Researcher: The target is a glutaredoxin domain-containing protein from Gammaproteobacteria.

Target sequence: MKKRQTRITLYSTRNCSHCRRAKAFLQEHHIPFSEQDVERNRRAQLDFLRAGGRGVPLILIGEQPVRGFEPRQLQKALRQAGFDV

Starting nanobody: EVQLVESGGRLVRTGGSLRLSCAASGDISRILMRGWFRQAPGKEREVVAEILLMHDIKWHADFVKGRFTISRDNAKNTVYLQMNSLKPEDTAVYYCAALLRVGPKEIEYHWGQGTQVTVSS

Computed backbone of the complex, before any changes:
Amino acid sequence: MKKRQTRITLYSTRNCSHCRRAKAFLQEHHIPFSEQDVERNRRAQLDFLRAGGRGVPLILIGEQPVRGFEPRQLQKALRQAGFDV
Amino acid sequence: EVQLVESGGRLVRTGGSLRLSCAASGDISRILMRGWFRQAPGKEREVVAEILLMHDIKWHADFVKGRFTISRDNAKNTVYLQMNSLKPEDTAVYYCAALLRVGPKEIEYHWGQGTQVTVSS
């Protein structure tokens, strides 16, 4: 039986307080993630839009979007994906 | 449907300036980004500048930084490309572009018909 690690991606901009809070949450709980800056990286910008992005932060847990920084919603989504939070 | 109408392309001398315009009409509520691409003879179409409309985030390709500026007029649904310090290598057909959401996970570029910019030595 193969164990799969769900990919976590944080879409952010530089001057974004809610993005910092989302990042701190993931770091505190030791969740590995990739951070993508939608202001500096056009590929990240397009991927953000393909994921249904409308504003930052956007956290993708696999294909599941979590919009903005809402700790209870983020915690629930991470637990559903098998993370210990 | 979205219609894109660009204008302003012409022959200019090296070092000259030119302003391109692109008006959008139709079902514009689905537009996520507006921008400019260009295609020189024998080359692939390449992005010049774009605006993510929701956050007014502007992006310019490195080869035009400091020389070209994208801007918009929301009242007229129009985007502009101010092109300064033009060089012969800027010679290309310039396409107005709009990136539309066409499904829950689908985005699609729509293009104008193109406007020729020719920069002479």

Modeller: All structures and binding outcomes here are computed predictions, not measurements.

Researcher: With each chain numbered sequentially, the first nanobody candidate is L52N/L99W/I107E, in CDR2 and CDR3. How does it fare?

Modeller: It scores below the start, which remains the parent. Binder Leu52 originally rests against target Gln45 and Leu49, Ile107 meets target Leu49 and Arg50, and Leu99 grazes the same helix. The candidate has no reliable pose. Two more polar side chains may cover the helix poorly, but the tryptophan could also contribute.

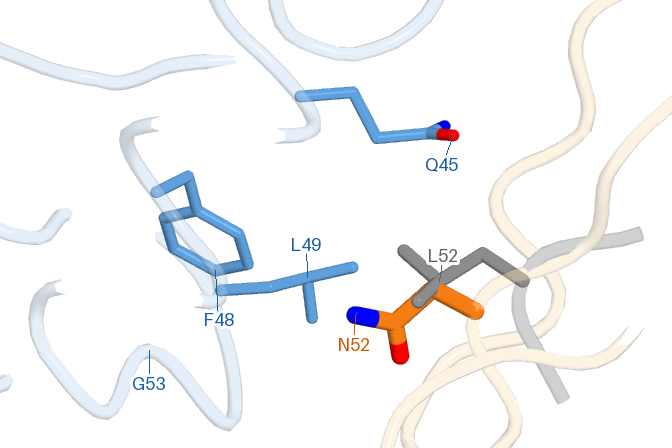
L52N beside target Gln45, Phe48 and Leu49, with the old side chain gray, the new one orange and target residues blue. These views use one predicted model apiece and draw its polar contacts as dashes; only those that persist from model to model count as bonds in the text.

Researcher: What about H55L alone, in CDR2?

Modeller: Computed binding goes up sharply, and this becomes the parent. The histidine lies against target Gly55, whereas the leucine reaches target Phe48. Binder Ile57 also gains target Val38, while Arg101 leaves target Gly52. A nonpolar side chain probably suits the phenylalanine ring better than polar histidine does.

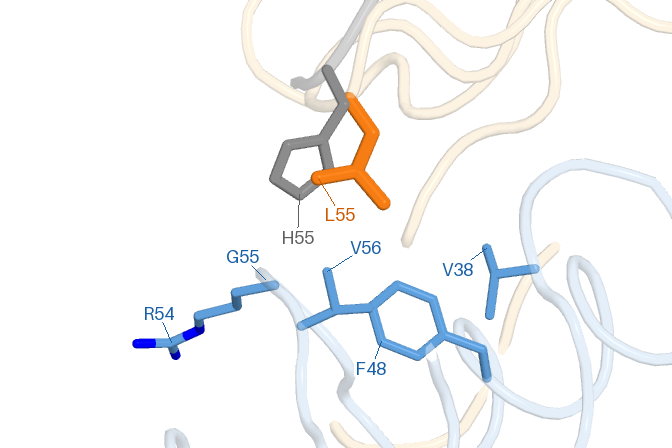
H55L near target Val38, Phe48 and Gly55.

Researcher: And L55N at that same position?

Modeller: It is expected to be a much weaker binder, so leucine stays. Asparagine finds no lasting partner, and the contacts with target Phe48 and Val38 both disappear. Since it is close to leucine in size, hydrophobic character seems to matter here.

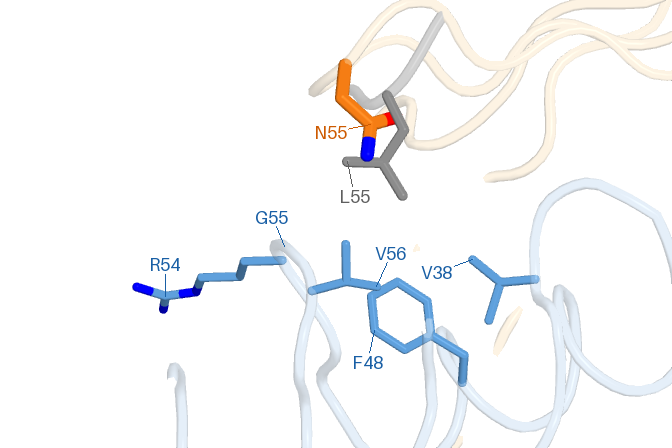
L55N near target Val38, Phe48 and Gly55.

Researcher: What does I57H/W59H/I107K do, across CDR2 and CDR3?

Modeller: The calculation strongly disfavors it. In the parent, Ile57 covers target Val38 and Glu39, Trp59 lies against target Arg42, and Ile107 against target Arg50. No dependable pose emerges. The histidines offer less nonpolar surface and lysine brings a positive charge toward an arginine, so any of them could be responsible.

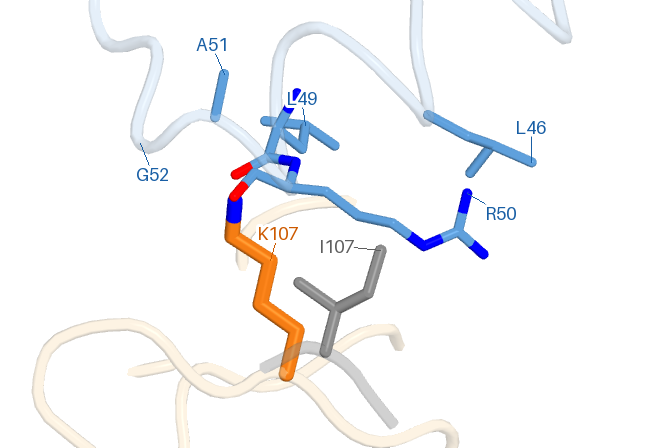
I107K overlaid on the parent's pose, near target Leu49 and Arg50.

Researcher: How about M54E/W59D/I107E, in the same loops?

Modeller: Computed binding falls steeply. Binder Glu54 keeps methionine's contact with target Arg54, and Glu107 adds a salt bridge to its packing with target Arg50. However, Asp59 loses tryptophan's hold on target Arg42, as does framework Val47, although binder Met33 now reaches that arginine. Losing the broad aromatic face plausibly outweighs the new charge pair, but the replacements are not separated.

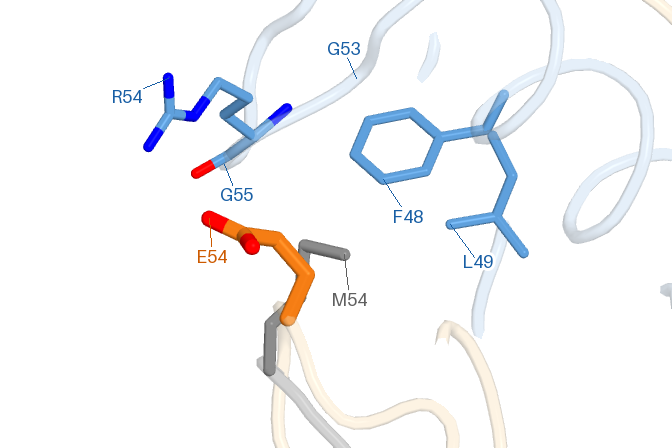
M54E with target Phe48, Leu49 and Arg54.

Researcher: Next is M33H/E50D/L52V, in CDR1 and CDR2.

Modeller: That scores far below the parent. Binder Met33 and Leu52 normally cover target Leu49, while Glu50 forms a salt bridge with target Arg42. The candidate cannot be placed with confidence. Aspartate and valine preserve the chemistry but may lack the reach, and histidine adds polarity beside a hydrophobic residue.

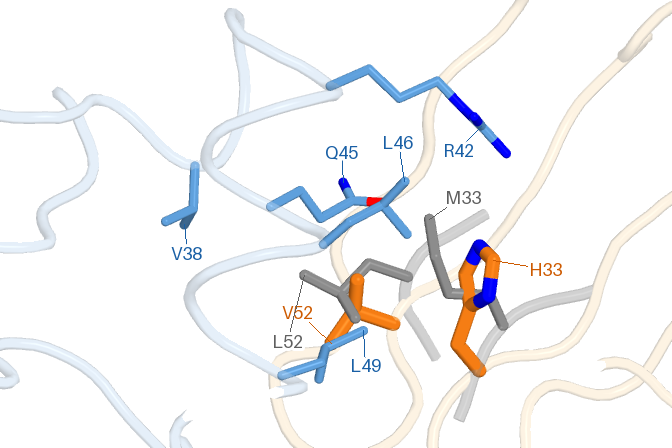
M33H and L52V with target Arg42, Gln45 and Leu49.

Researcher: What happens with just M33W?

Modeller: It is predicted to be severely damaging. The methionine fits against target Leu49, but with tryptophan there is no trustworthy pose. Hydrophobicity alone seems insufficient: a rigid double ring probably cannot fit where a slender, flexible chain does.

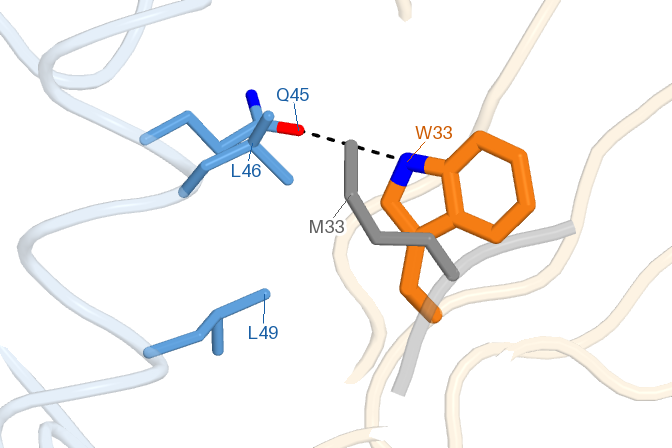
M33W beside target Gln45, Leu46 and Leu49.

Researcher: And L52D/K58G/Y109E, in CDR2 and CDR3?

Modeller: A far weaker binder is expected. In the parent, Leu52 contacts target Leu49, Lys58 brushes target Glu39, and Tyr109 hydrogen-bonds to target Arg42. The new contacts are uncertain because no convincing pose forms. Burying aspartate against leucine is one possible cost, alongside a looser backbone at glycine and the missing tyrosine.

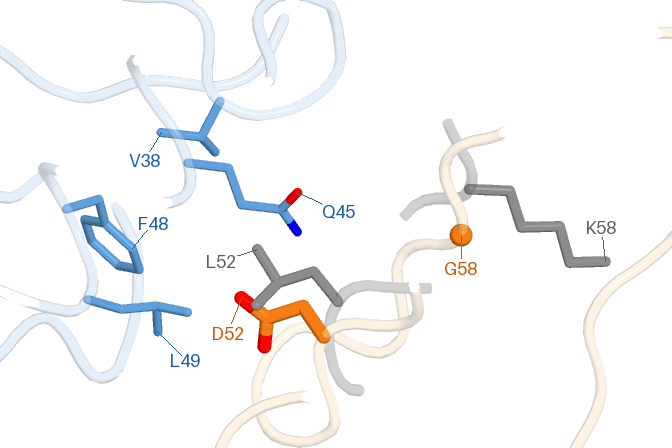
L52D and K58G with target Val38, Gln45, Phe48 and Leu49.

Researcher: How does L99Y, in CDR3, compare?

Modeller: It is heavily disfavored by the calculation. The leucine only skims target Leu46 and Leu49. Tyrosine presses against both and hydrogen-bonds to target Arg50, and binder Ile107 gains target Leu49. These contacts do not explain the result, and a fuller interface need not be a better one.

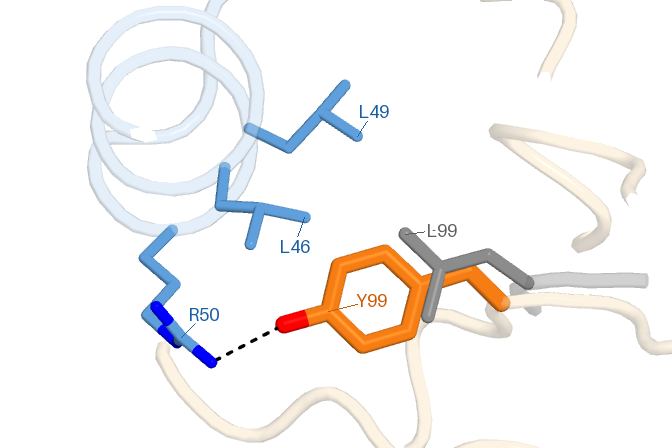
L99Y beside target Leu46, Leu49 and Arg50.

Researcher: What of I57R/W59H/I107V?

Modeller: Computed binding drops a long way. These binder positions normally meet target Val38 and Glu39, Arg42, and Arg50, respectively, and the candidate lacks a reliable pose. Arginine might in principle pair with target Glu39, but nothing supports that here. Trp59 is again removed, which suggests its importance without isolating it.

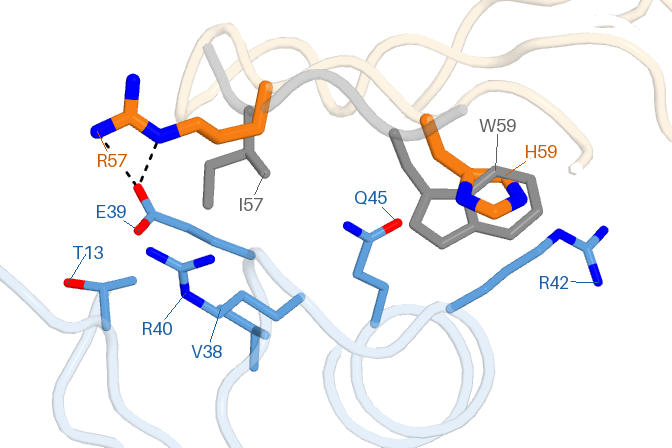
I57R and W59H with target Val38, Glu39 and Arg42.

Researcher: Then M33D/E50K/R101K, with a replacement in each CDR?

Modeller: This is predicted to be very damaging. The parent's Met33 touches target Leu49, its Arg101 hydrogen-bonds to that residue's backbone, and its Glu50 pairs with target Arg42. The candidate's placement is uncertain. Lys50 would turn an attraction into a likely repulsion, and Asp33 would set a charge against nonpolar surface.

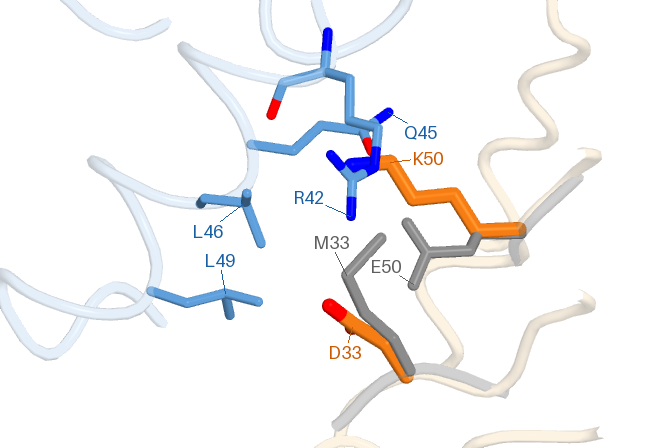
M33D and E50K overlaid on the parent's pose, near target Arg42, Gln45 and Leu49.

Researcher: What does R101K do by itself?

Modeller: It is predicted to be tolerated, scoring about level with the parent, which is retained. Lysine loses the hydrogen bond to the backbone of target Leu49 and makes no stable contact in its place. That bond therefore looks dispensable, and the previous candidate's decline probably involves its other replacements.

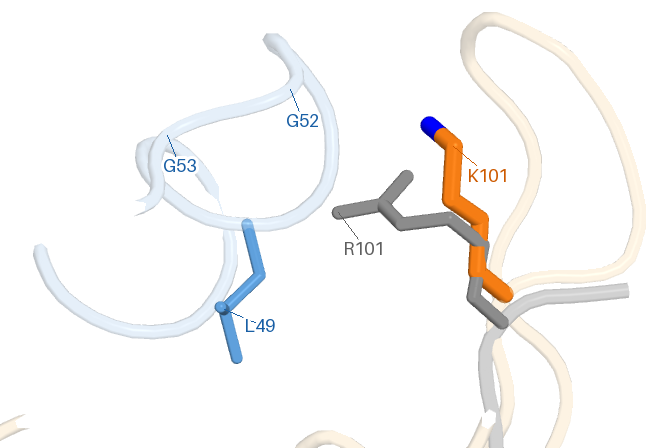
R101K near target Leu49, Gly52 and Gly53.

Researcher: How does L55A/I57K/K105E fare, in CDR2 and CDR3?

Modeller: It scores far below the parent. There, binder Leu55 and Ile57 cover target Phe48, Val38 and Glu39, while Lys105 only grazes target Arg50 and Glu63. Without a dependable new pose, I can only suggest that shrinking one hydrophobic side chain and charging another undermines the CDR2 patch.

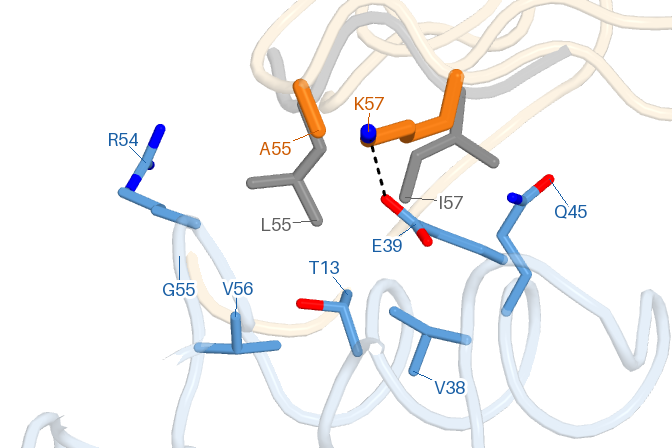
I57K and L55A with target Val38, Glu39 and Gly55.

Researcher: And M54Y/K58Y/R101S, also in those loops?

Modeller: Computed binding goes up, making this the new parent. Binder Tyr54 takes over methionine's contact with target Arg54, Tyr58 gives up a faint touch on target Glu39, and Ser101 trades the backbone hydrogen bond for a brush with target Arg54. Binder Leu32, Leu52 and Leu55 gain target Arg54, Gln45 and Gly55, respectively. An aromatic ring against the target's Arg54 may help, as may less positive charge nearby, but no single replacement can take the credit.

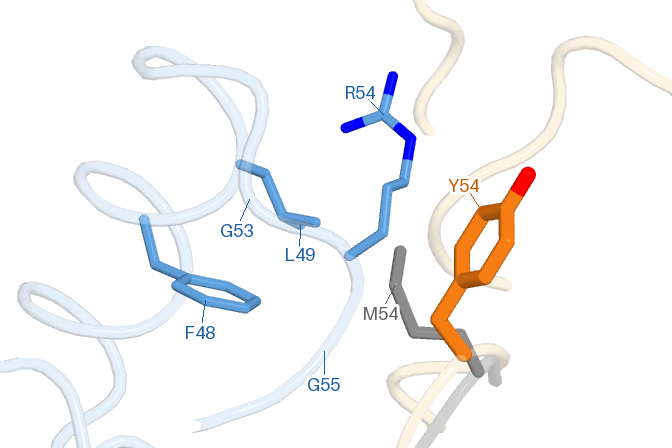
M54Y with target Phe48, Arg54 and Gly55.

Researcher: What follows from L52F, in CDR2?

Modeller: The calculation disfavors it by a wide margin. Phenylalanine retains leucine's contacts with target Gln45 and Leu49 and adds target Phe48. The contacts alone do not account for the drop, though the ring might crowd this stretch of helix.

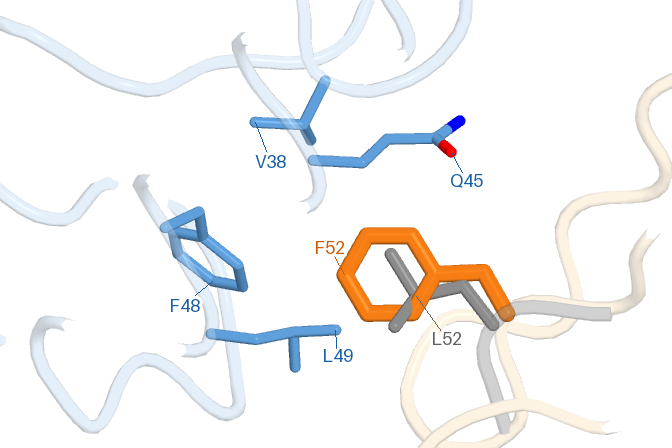
L52F beside target Gln45, Phe48 and Leu49.

Researcher: What about L32D/K105R/I107V, in CDR1 and CDR3?

Modeller: It is expected to bind much more weakly. Binder Asp32 stays against target Leu49 but loses leucine's contact with target Arg54. Binder Arg105 remains peripheral, Val107 still meets target Arg50, and Leu52 gains target Phe48. A carboxylate against the target's leucine is a plausible cost, though the smaller valine may contribute.

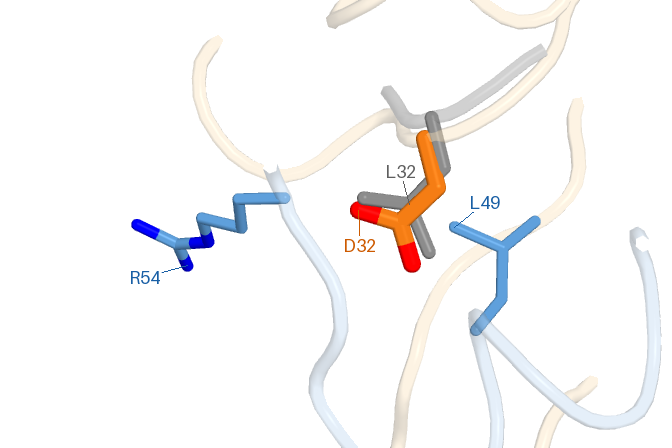
L32D with target Leu49 and Arg54.

Researcher: And L32G/L52D/S101N?

Modeller: Computed binding goes down sharply. The parent's Leu32 and Leu52 share target Leu49 and also reach target Arg54 and Gln45, respectively, while its Ser101 hardly engages. No credible pose results. Removing both leucines probably strips away much of the nonpolar cover on that helix.

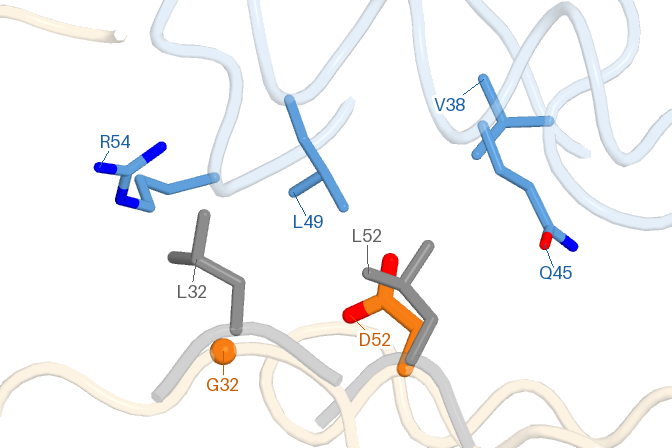
L52D and L32G overlaid on the parent's pose, near target Gln45, Leu49 and Arg54.

Researcher: How does L55W, in CDR2, compare?

Modeller: It is predicted to be highly damaging, so the parent stands. The leucine nestles against target Phe48, Gly55 and Val56, whereas the tryptophan candidate cannot be placed reliably. Taken with histidine and asparagine, this suggests a site that needs a nonpolar side chain but has limited room.

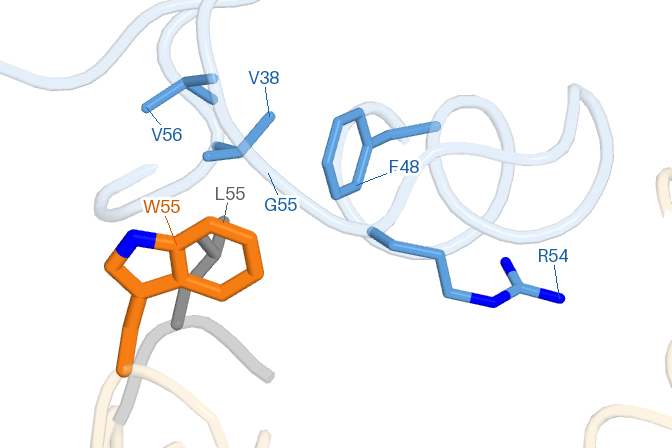
L55W near target Phe48, Gly55 and Val56.

Researcher: Which design comes out best overall?

Modeller: The one carrying M54Y/H55L/K58Y/R101S. It scores far above the start, and its interface is predicted with confidence.

Final sequence: EVQLVESGGRLVRTGGSLRLSCAASGDISRILMRGWFRQAPGKEREVVAEILLYLDIYWHADFVKGRFTISRDNAKNTVYLQMNSLKPEDTAVYYCAALLSVGPKEIEYHWGQGTQVTVSS

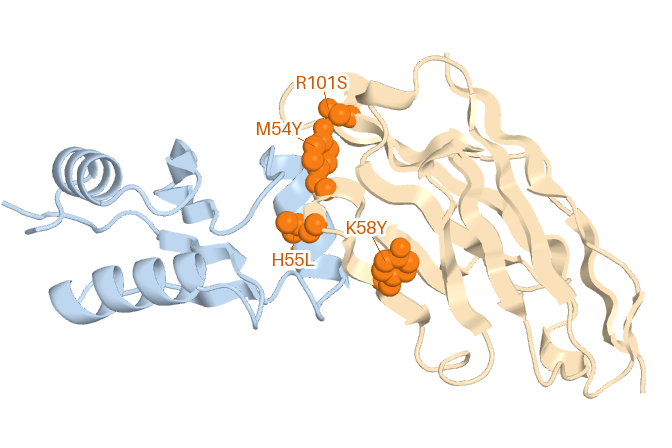
The final complex, with the target pale blue, the binder pale orange and the side chains changed from the start as orange spheres.

Researcher: What does this target want from a binder?

Modeller: The predictions favor moderately sized hydrophobic side chains around target Phe48 and Leu49. Binder Leu55 is the clearest case, with Leu32, Met33 and Leu52 covering target Leu49. Binder Ile57 extends the contact to target Val38 and Glu39, and Ile107 to target Arg50.

At target Arg42, the favored designs keep a salt bridge from binder Glu50, packing from Val47 and Trp59, and a hydrogen bond from Tyr109, although no single replacement tests these roles. Near target Arg54, the predictions favor binder Tyr54 and a small, neutral Ser101, as a set with Tyr58.

They argue against larger aromatics at binder positions 33, 52, 55 and 99, and against a polar residue at 55. Combined replacements also caution against charges in the hydrophobic patch or disturbing the residues around target Arg42. An added hydrogen bond or salt bridge does not by itself ensure better computed binding.